The target is the HotDog ACOT-type domain-containing protein from Tepidimonas fonticaldi.

Target sequence: MAHANAHHALTVVDMAWPDQCNHHGTLFGGAALSWLDRTAFILASRELGGAVVTAALERVQFSAPLPSGHLGECLARIVRRGRRSGAVRALMDASDARGACPSRCCDVLLTYVALPD

Starting nanobody, numbered sequentially along its chain: QVQLVESGGGSVQAGGSLRLSCAASGNISDFYLMGWFRQAPGKEREGVAALNIADGNTYYADSVKGRFTVSLDNAKNTVYLQMNSLKPEDTALYYCAAVPRIIYHKGDDPPPGIYWGQGTQVTVSA

Computed backbone of the complex, before any changes:
Amino acid sequence: MAHANAHHALTVVDMAWPDQCNHHGTLFGGAALSWLDRTAFILASRELGGAVVTAALERVQFSAPLPSGHLGECLARIVRRGRRSGAVRALMDASDARGACPSRCCDVLLTYVALPD
Amino acid sequence: QVQLVESGGGSVQAGGSLRLSCAASGNISDFYLMGWFRQAPGKEREGVAALNIADGNTYYADSVKGRFTVSLDNAKNTVYLQMNSLKPEDTALYYCAAVPRIIYHKGDDPPPGIYWGQGTQVTVSA
Repeated sequence: MAHANAHHALTVVDMAWPDQCNHHGTLFGGAALSWLDRTAFILASRELGGAVVTAALERVQFSAPLPSGHLGECLARIVRRGRRSGAVRALMDASDARGACPSRCCDVLLTYVALPD
Repeated sequence: QVQLVESGGGSVQAGGSLRLSCAASGNISDFYLMGWFRQAPGKEREGVAALNIADGNTYYADSVKGRFTVSLDNAKNTVYLQMNSLKPEDTALYYCAAVPRIIYHKGDDPPPGIYWGQGTQVTVSA
């Protein structure tokens, strides 16, 4: 049985280790963006069928910190697909802090463009 | 679905040692990371030690480096935390966690979760 949207999302979980954290003991914003871009890049490359490049990051919001030693759940979803481009919404939640009710840490909209064959 | 069962907690005097065990119902080679987290009363849960299943690298919080060791027994599907030179500030409920591999899924499906044990209490007396 075929599912039309089987590859529209990707979830990656990682830990905020001390060497990725600022002096306040929370994950650097740049590290968080790197996790989100990497997660979204993998999804976009799969959906567009090949090599892609990041064309834009928009509406970056850091709404809660991810403390050192906590788990961040990065969820990427395709929200718009063109012939040679894709928009991906990427979210980071603090998965281990609340159990059933994760706290949103970061939210970004990324655009990827397929490279010419 | 995976279940994680912790054991080995208890009460000990400062300077003592304990060894925690986390038995998994599934094959732990299927996970990206397994680790130990702890939560003291009134505090947030924090990572203590973790093992990357794919490359064997280990990670330790600064507060436990040199005192705690995380290790793996594939034959028993069990991850251990050896805790030496225990201090009163190590008093907490200790949880085992297993982090699954990267999963592609439909956008409407719930994202995969982290598997957590029920926790085992460690109490260190001054």

All structures and outcomes described here are computed predictions, and none has been tested experimentally.

The first mutant combines A50E in CDR2 with G107Y in CDR3. In the starting design, the initial template, Ala50 rests against target Met15 and the Gly107 backbone hydrogen-bonds to target Arg77. The mutant ranks far worse and cannot be placed reliably on the target. A charge beside methionine may be unfavorable, or the loop may have no room for a ring in place of glycine.

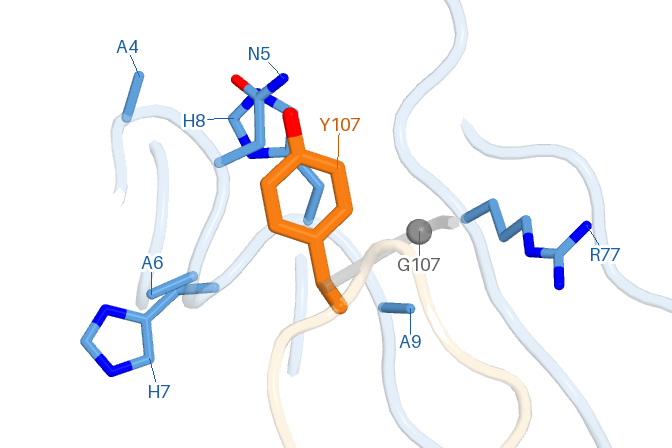
G107Y laid onto the template's pose, with the old residue gray, the new one orange and target residues, including Ala6, His8 and Arg77, blue. Dashes in these pictures mark polar contacts in a single prediction; only those that persist from model to model count as bonds in the text.

The next mutant carries I102L, I103V and H105Y in CDR3. Ile102 touches target Leu10, Ile103 pairs backbones with target Thr11, and His105 pairs backbones with target Ala9 while also hydrogen-bonding to Thr11. This design ranks better and becomes the template. Leu102 and Val103 preserve their predecessors' contacts, whereas Tyr105 lies against target Ala9 and Leu75. The larger ring may cover this nonpolar patch more fully, although its contribution is not isolated.

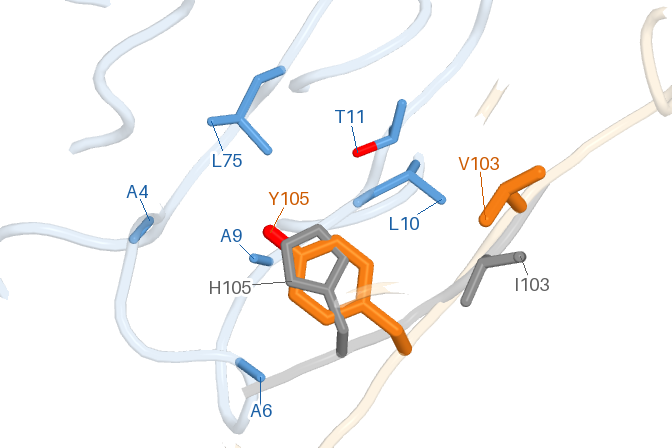
H105Y and I103V beside target Ala9, Leu10, Thr11 and Leu75.

Y104H and P110Y also fall in CDR3, where Tyr104 leans on Leu43 and Arg46 of a target helix and Pro110 has no lasting contact. The result ranks far worse, with no dependable pose. Histidine may be too small and polar for the helical surface, and losing proline may loosen the loop.

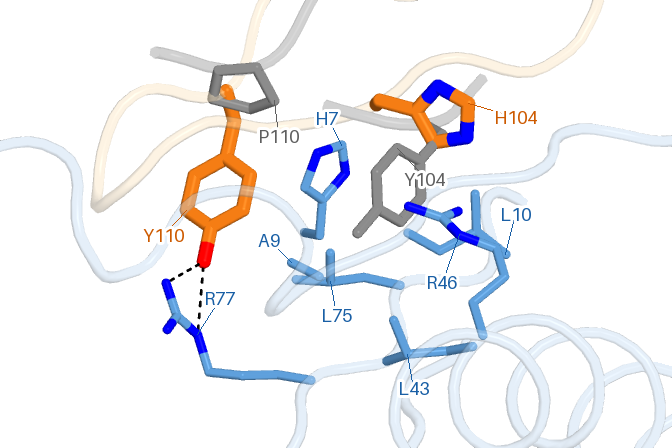
Y104H and P110Y with target Leu10, Leu43, Arg46 and Leu75.

Another mutant pairs L33S in CDR1 with D108E in CDR3. Leu33 sits against target Met15 and Trp17, while Asp108 only grazes target Ala6. It ranks far worse than the template, and its position on the target is uncertain. Removing a hydrophobic contact seems a likelier cause than lengthening a peripheral acidic side chain.

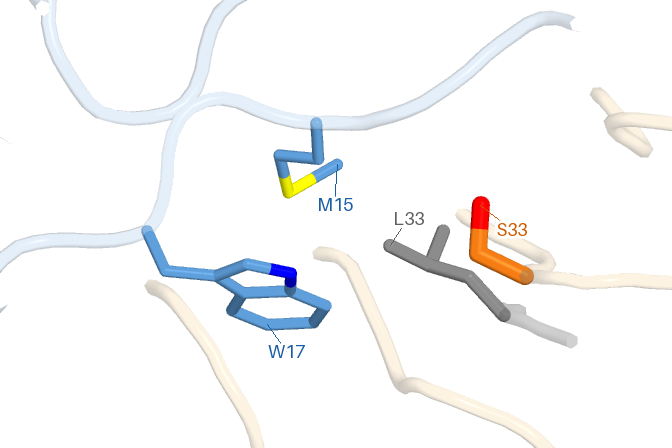
L33S next to target Met15 and Trp17.

Y59N and Y104F replace two tyrosines. Tyr59 in CDR2 spans target Met15, Trp17, Pro18 and Gly69, and Tyr104 meets target Leu43 and Arg46. Together the replacements rank worse. Asn59 retains only Trp17, while Phe104 contacts target His7, Leu10 and Arg46. Binder Gly47 and Ala50 gain contacts, but binder Tyr32 loses a hydrogen bond to Trp17. Reduced coverage at position 59 is a plausible cost, though the missing hydroxyl at 104 may also matter.

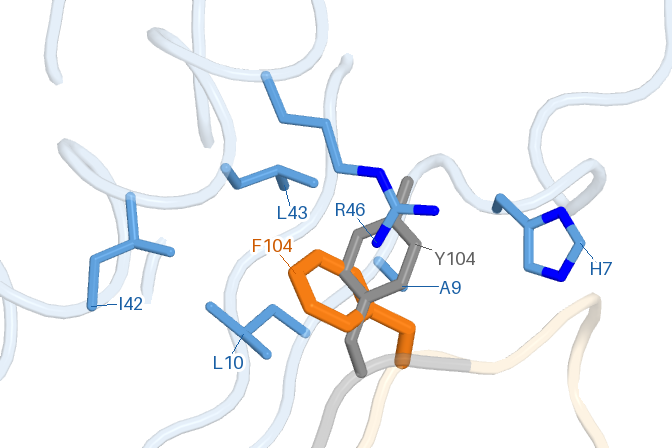
Y104F among target His7, Leu10, Leu43 and Arg46.

R101F and G113N alter opposite sides of CDR3. Arg101 has no consistent target partner, and Gly113 only brushes target Thr11, Val13 and Glu73. The mutant ranks better, so both replacements are carried forward. Phe101 lightly touches target Val12 and Asn113 settles against Val13, although binder Ile114 loses contact with target Leu71. Asparagine may fill space that glycine leaves empty, and phenylalanine may suit the nonpolar strand better than a charged residue does.

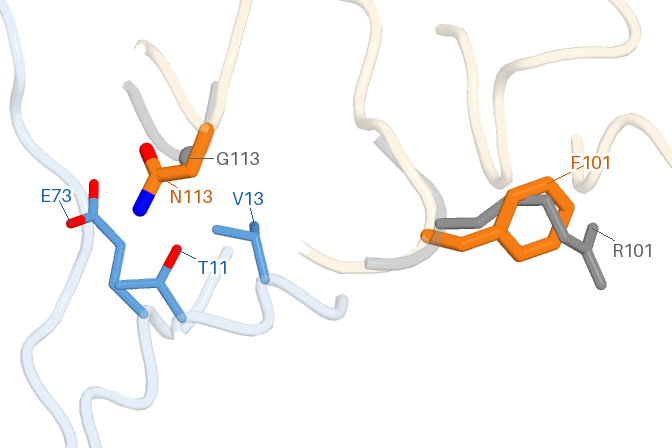
G113N and R101F with target Thr11, Val13 and Glu73.

D55S in CDR2 comes with the reversion Y105H. Asp55 makes no stable target contact. In the current template, Tyr105 pairs backbones with target Ala9, lies on Ala9 and Thr11, and hydrogen-bonds to target Arg77. The pair ranks worse. Ser55 likewise finds no partner, and His105 keeps the Ala9 contacts but hydrogen-bonds to Thr11 instead of Arg77. Since only position 105 engages the target, the smaller, more polar ring is the likelier cause.

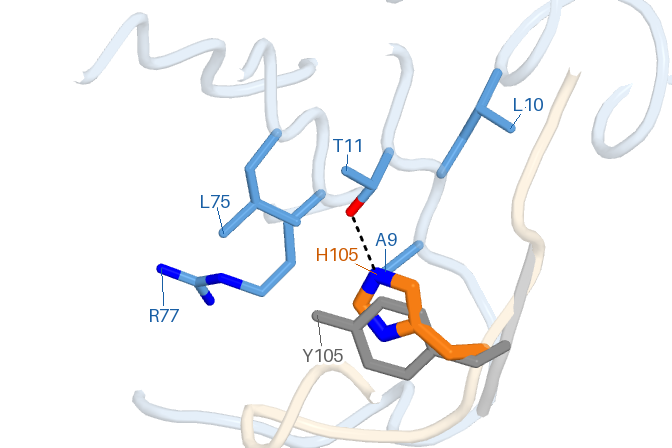
Y105H beside target Ala9, Thr11, Leu75 and Arg77.

The following mutant carries L102T, Y105I and K106T. Leu102 touches target Leu10, Tyr105 engages target Ala9, Thr11 and Arg77, and Lys106 rests on target His8. The ranking is essentially unchanged, and the template stays. Thr102 contacts target Leu10 and Val12, Thr106 meets target Ala6, and Ile105 retains both backbone pairing and packing with Ala9. Binder Val103 and Ile114 also gain contacts. The Arg77 hydrogen bond thus appears dispensable here, perhaps because the added packing offsets its loss.

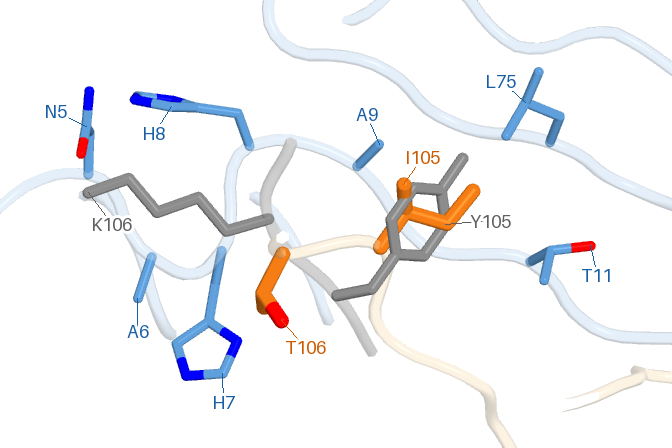
Y105I and K106T near target Ala6, His8, Ala9 and Thr11.

L102S, Y104H and N113H are introduced together. Leu102 and Asn113 contact target Leu10 and Val13, respectively. Tyr104 now nestles among target His8, Leu10, Leu43 and Arg46, with hydrogen bonds to His8 and Glu47. This combination ranks far worse and yields no trustworthy pose. Both mutants containing His104 fare badly, which suggests that histidine cannot reproduce the reach and packing of tyrosine, although neither tests it alone.

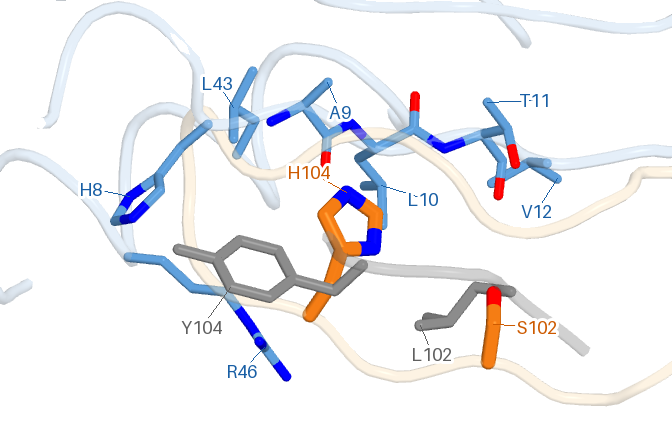
Y104H and L102S laid onto the template's pose, with target His8, Leu10, Leu43 and Arg46.

Y105H is next combined with N113A, replacing the tyrosine that contacts target Ala9, Thr11 and Arg77 and the asparagine that contacts target Val13. The mutant ranks far worse. His105 merely skims target His8, without the Ala9 backbone pairing, and Ala113 only just reaches target Val13 and Glu73. Binder Tyr32 and Lys106 lose contacts as well. Shrinking both side chains may leave CDR3 poorly seated along the target strand.

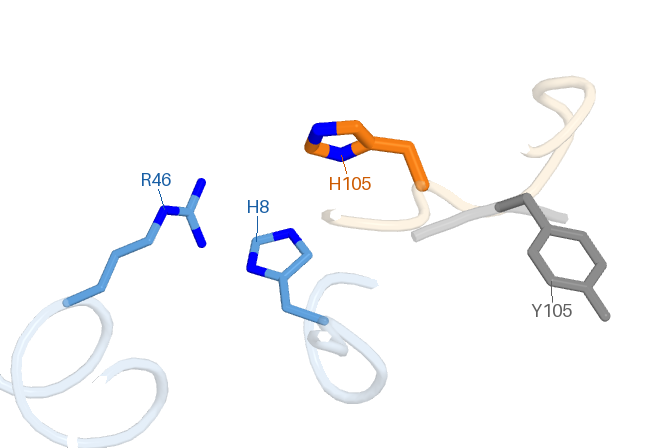
Y105H with target His8 and Arg46, the template laid onto the mutant's pose.

A further mutant carries L33R, F101Y and Y105R. Leu33 lies on target Met15 and Trp17, Phe101 grazes target Val12, and Tyr105 bridges target Ala9, Thr11 and Arg77. It ranks far worse, and no reliable complex emerges. Either arginine could be responsible, since one brings charge to a hydrophobic patch and the other would sit near the like charge of Arg77.

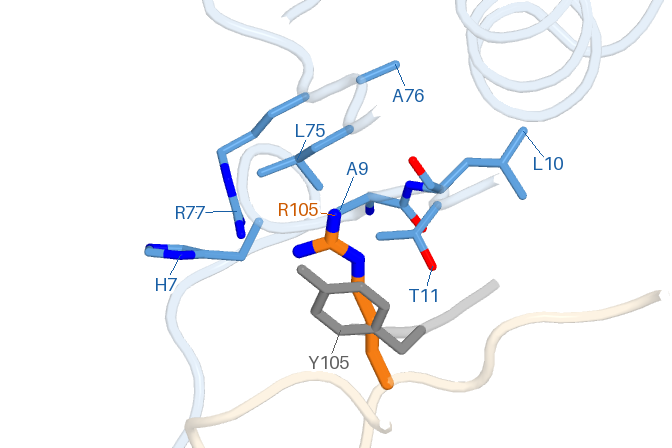
Y105R laid onto the template's pose, near target Ala9, Thr11, Leu75 and Arg77.

N52Q in CDR2 is then paired with Y105H. Asn52 touches target Trp17, and Tyr105 holds its place by target Ala9, Thr11 and Arg77. Relative to the template, this design ranks far worse. The nanobody shifts on the target, with Gln52 hydrogen-bonding to target Asp14 and Arg38 and His105 left without a steady partner. New hydrogen bonds apparently do not compensate for disturbing the original arrangement.

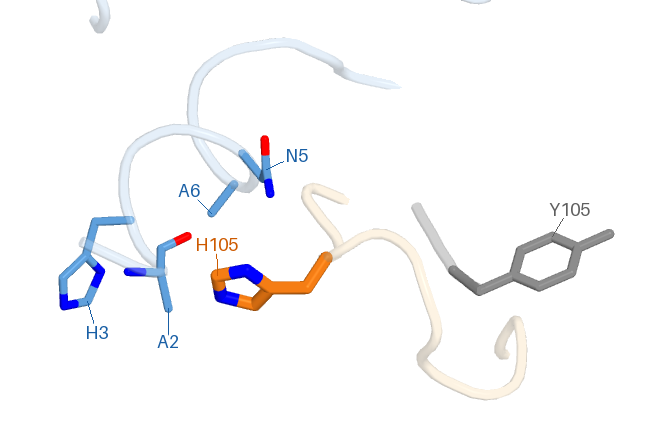
Y105H with target Ala2, His3, Asn5 and Ala6, the template laid onto the mutant's pose.

F101W and K106V replace the phenylalanine that brushes target Val12 and the lysine that rests on target His8. The mutant ranks about level with the template and is not retained. Trp101 and Val106 make the same contacts as the old residues, while binder Phe37 loses touch with target Met15. Neither a larger ring at 101 nor the charge at 106 seems to matter much.

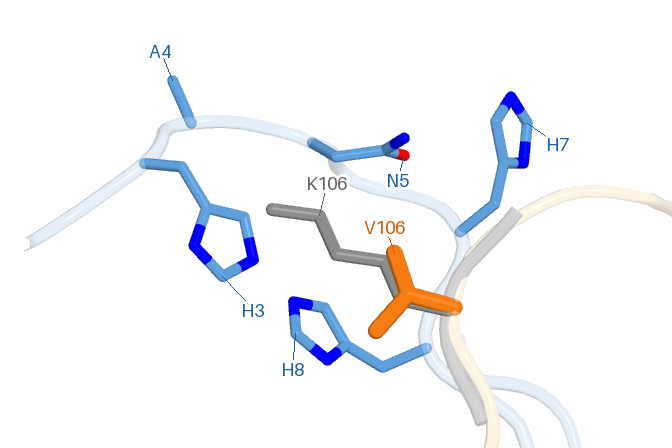
K106V near target His3, Asn5, His7 and His8.

N52Q appears again, now with K106S. In the template, Asn52 contacts target Trp17 and Lys106 contacts target His8. This mutant ranks better and takes over as the template. Gln52 and Ser106 keep those same partners, binder Ile114 regains target Leu71, and binder Tyr32 loses its hydrogen bond to Trp17. These contacts do not clearly explain the gain. Gln52 is evidently compatible with the original pose, so the earlier shift more likely reflects His105 or that particular pairing.

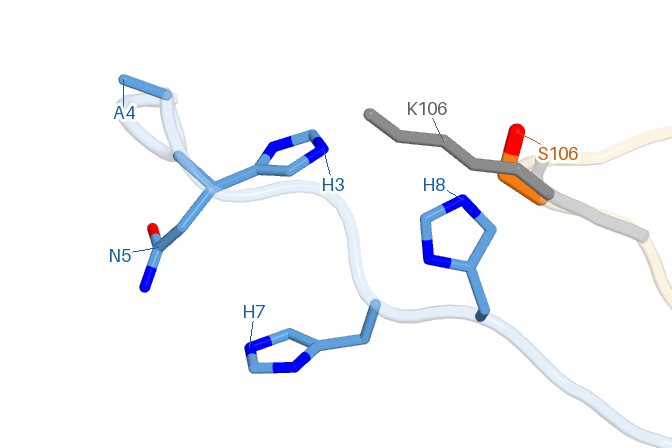
K106S near target His3, Asn5, His7 and His8.

Y32L in CDR1 is combined with F101Y. Tyr32 both lies against target Asp14 and hydrogen-bonds to it, while Phe101 lightly touches target Val12. The mutant ranks worse. Leu32 still touches Asp14 but has no hydroxyl to offer, and Tyr101 remains marginal. Among other rearrangements, binder Tyr104 loses its hydrogen bond to target Glu47. Depriving Asp14 of a polar partner is a reasonable explanation, though not the only one.

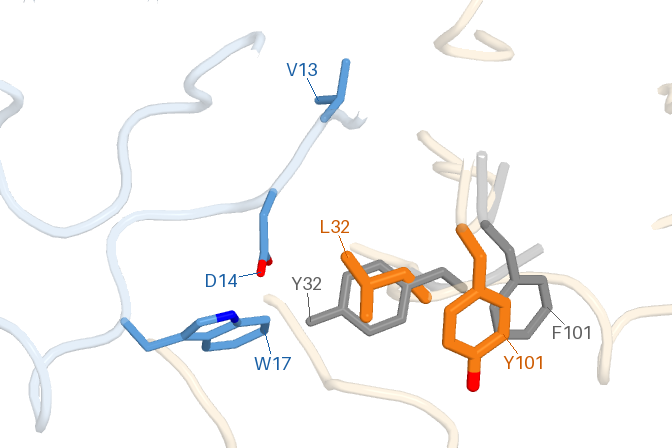
Y32L and F101Y with target Val13, Asp14 and Trp17.

The best design overall is therefore the template carrying N52Q, R101F, I102L, I103V, H105Y, K106S and G113N. It ranks far better than the starting nanobody, and its interface is predicted with moderate confidence.

Final sequence: QVQLVESGGGSVQAGGSLRLSCAASGNISDFYLMGWFRQAPGKEREGVAALQIADGNTYYADSVKGRFTVSLDNAKNTVYLQMNSLKPEDTALYYCAAVPFLVYYSGDDPPPNIYWGQGTQVTVSA

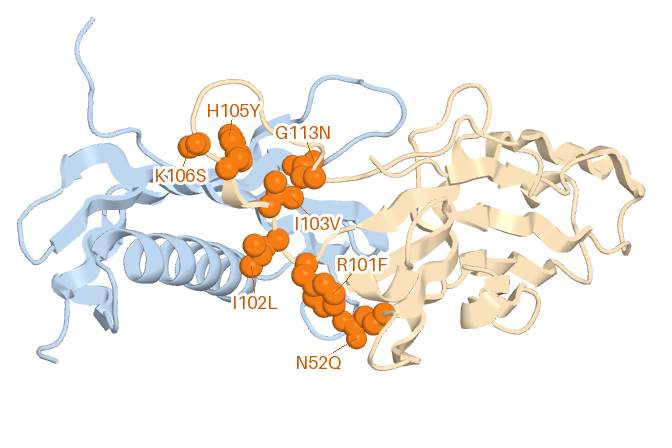
The final complex, with the target pale blue, the binder pale orange and side chains that differ from the start as orange spheres.

Against this target, the predictions favor a CDR3 that runs along the strand from target Ala9 to Val13, with binder positions 103 and 105 pairing backbones with Thr11 and Ala9. Tyrosine is preferred at 104, where its ring reaches target Leu10, Leu43 and Arg46 and it can hydrogen-bond to target His8 and Glu47. Position 105 suits a substantial, largely nonpolar side chain, with tyrosine retained and isoleucine tolerated in one combination. Binder Asn113 covers target Thr11 and Val13 and hydrogen-bonds to Glu73, while binder Val99 and Ile114 supply nonpolar packing against target Val13 and Leu71.

Outside CDR3, the predictions favor hydrophobic or aromatic cover for target Met15 and Trp17, provided by binder Leu33, Phe37, Ala50 and Tyr59, and a hydrogen-bond donor such as binder Tyr32 facing target Asp14. Framework Arg45 and Trp116 extend the interface to target Asp96 and Ala97, though neither is varied. Binder positions 101, 102 and 106 appear comparatively permissive. The changes to avoid are charge at 33 or 50, small polar residues at 33 or 59, histidine at 104, histidine or arginine at 105, and a bulky residue at 107. Because every mutant carries several replacements, each of these preferences is inferred from combinations.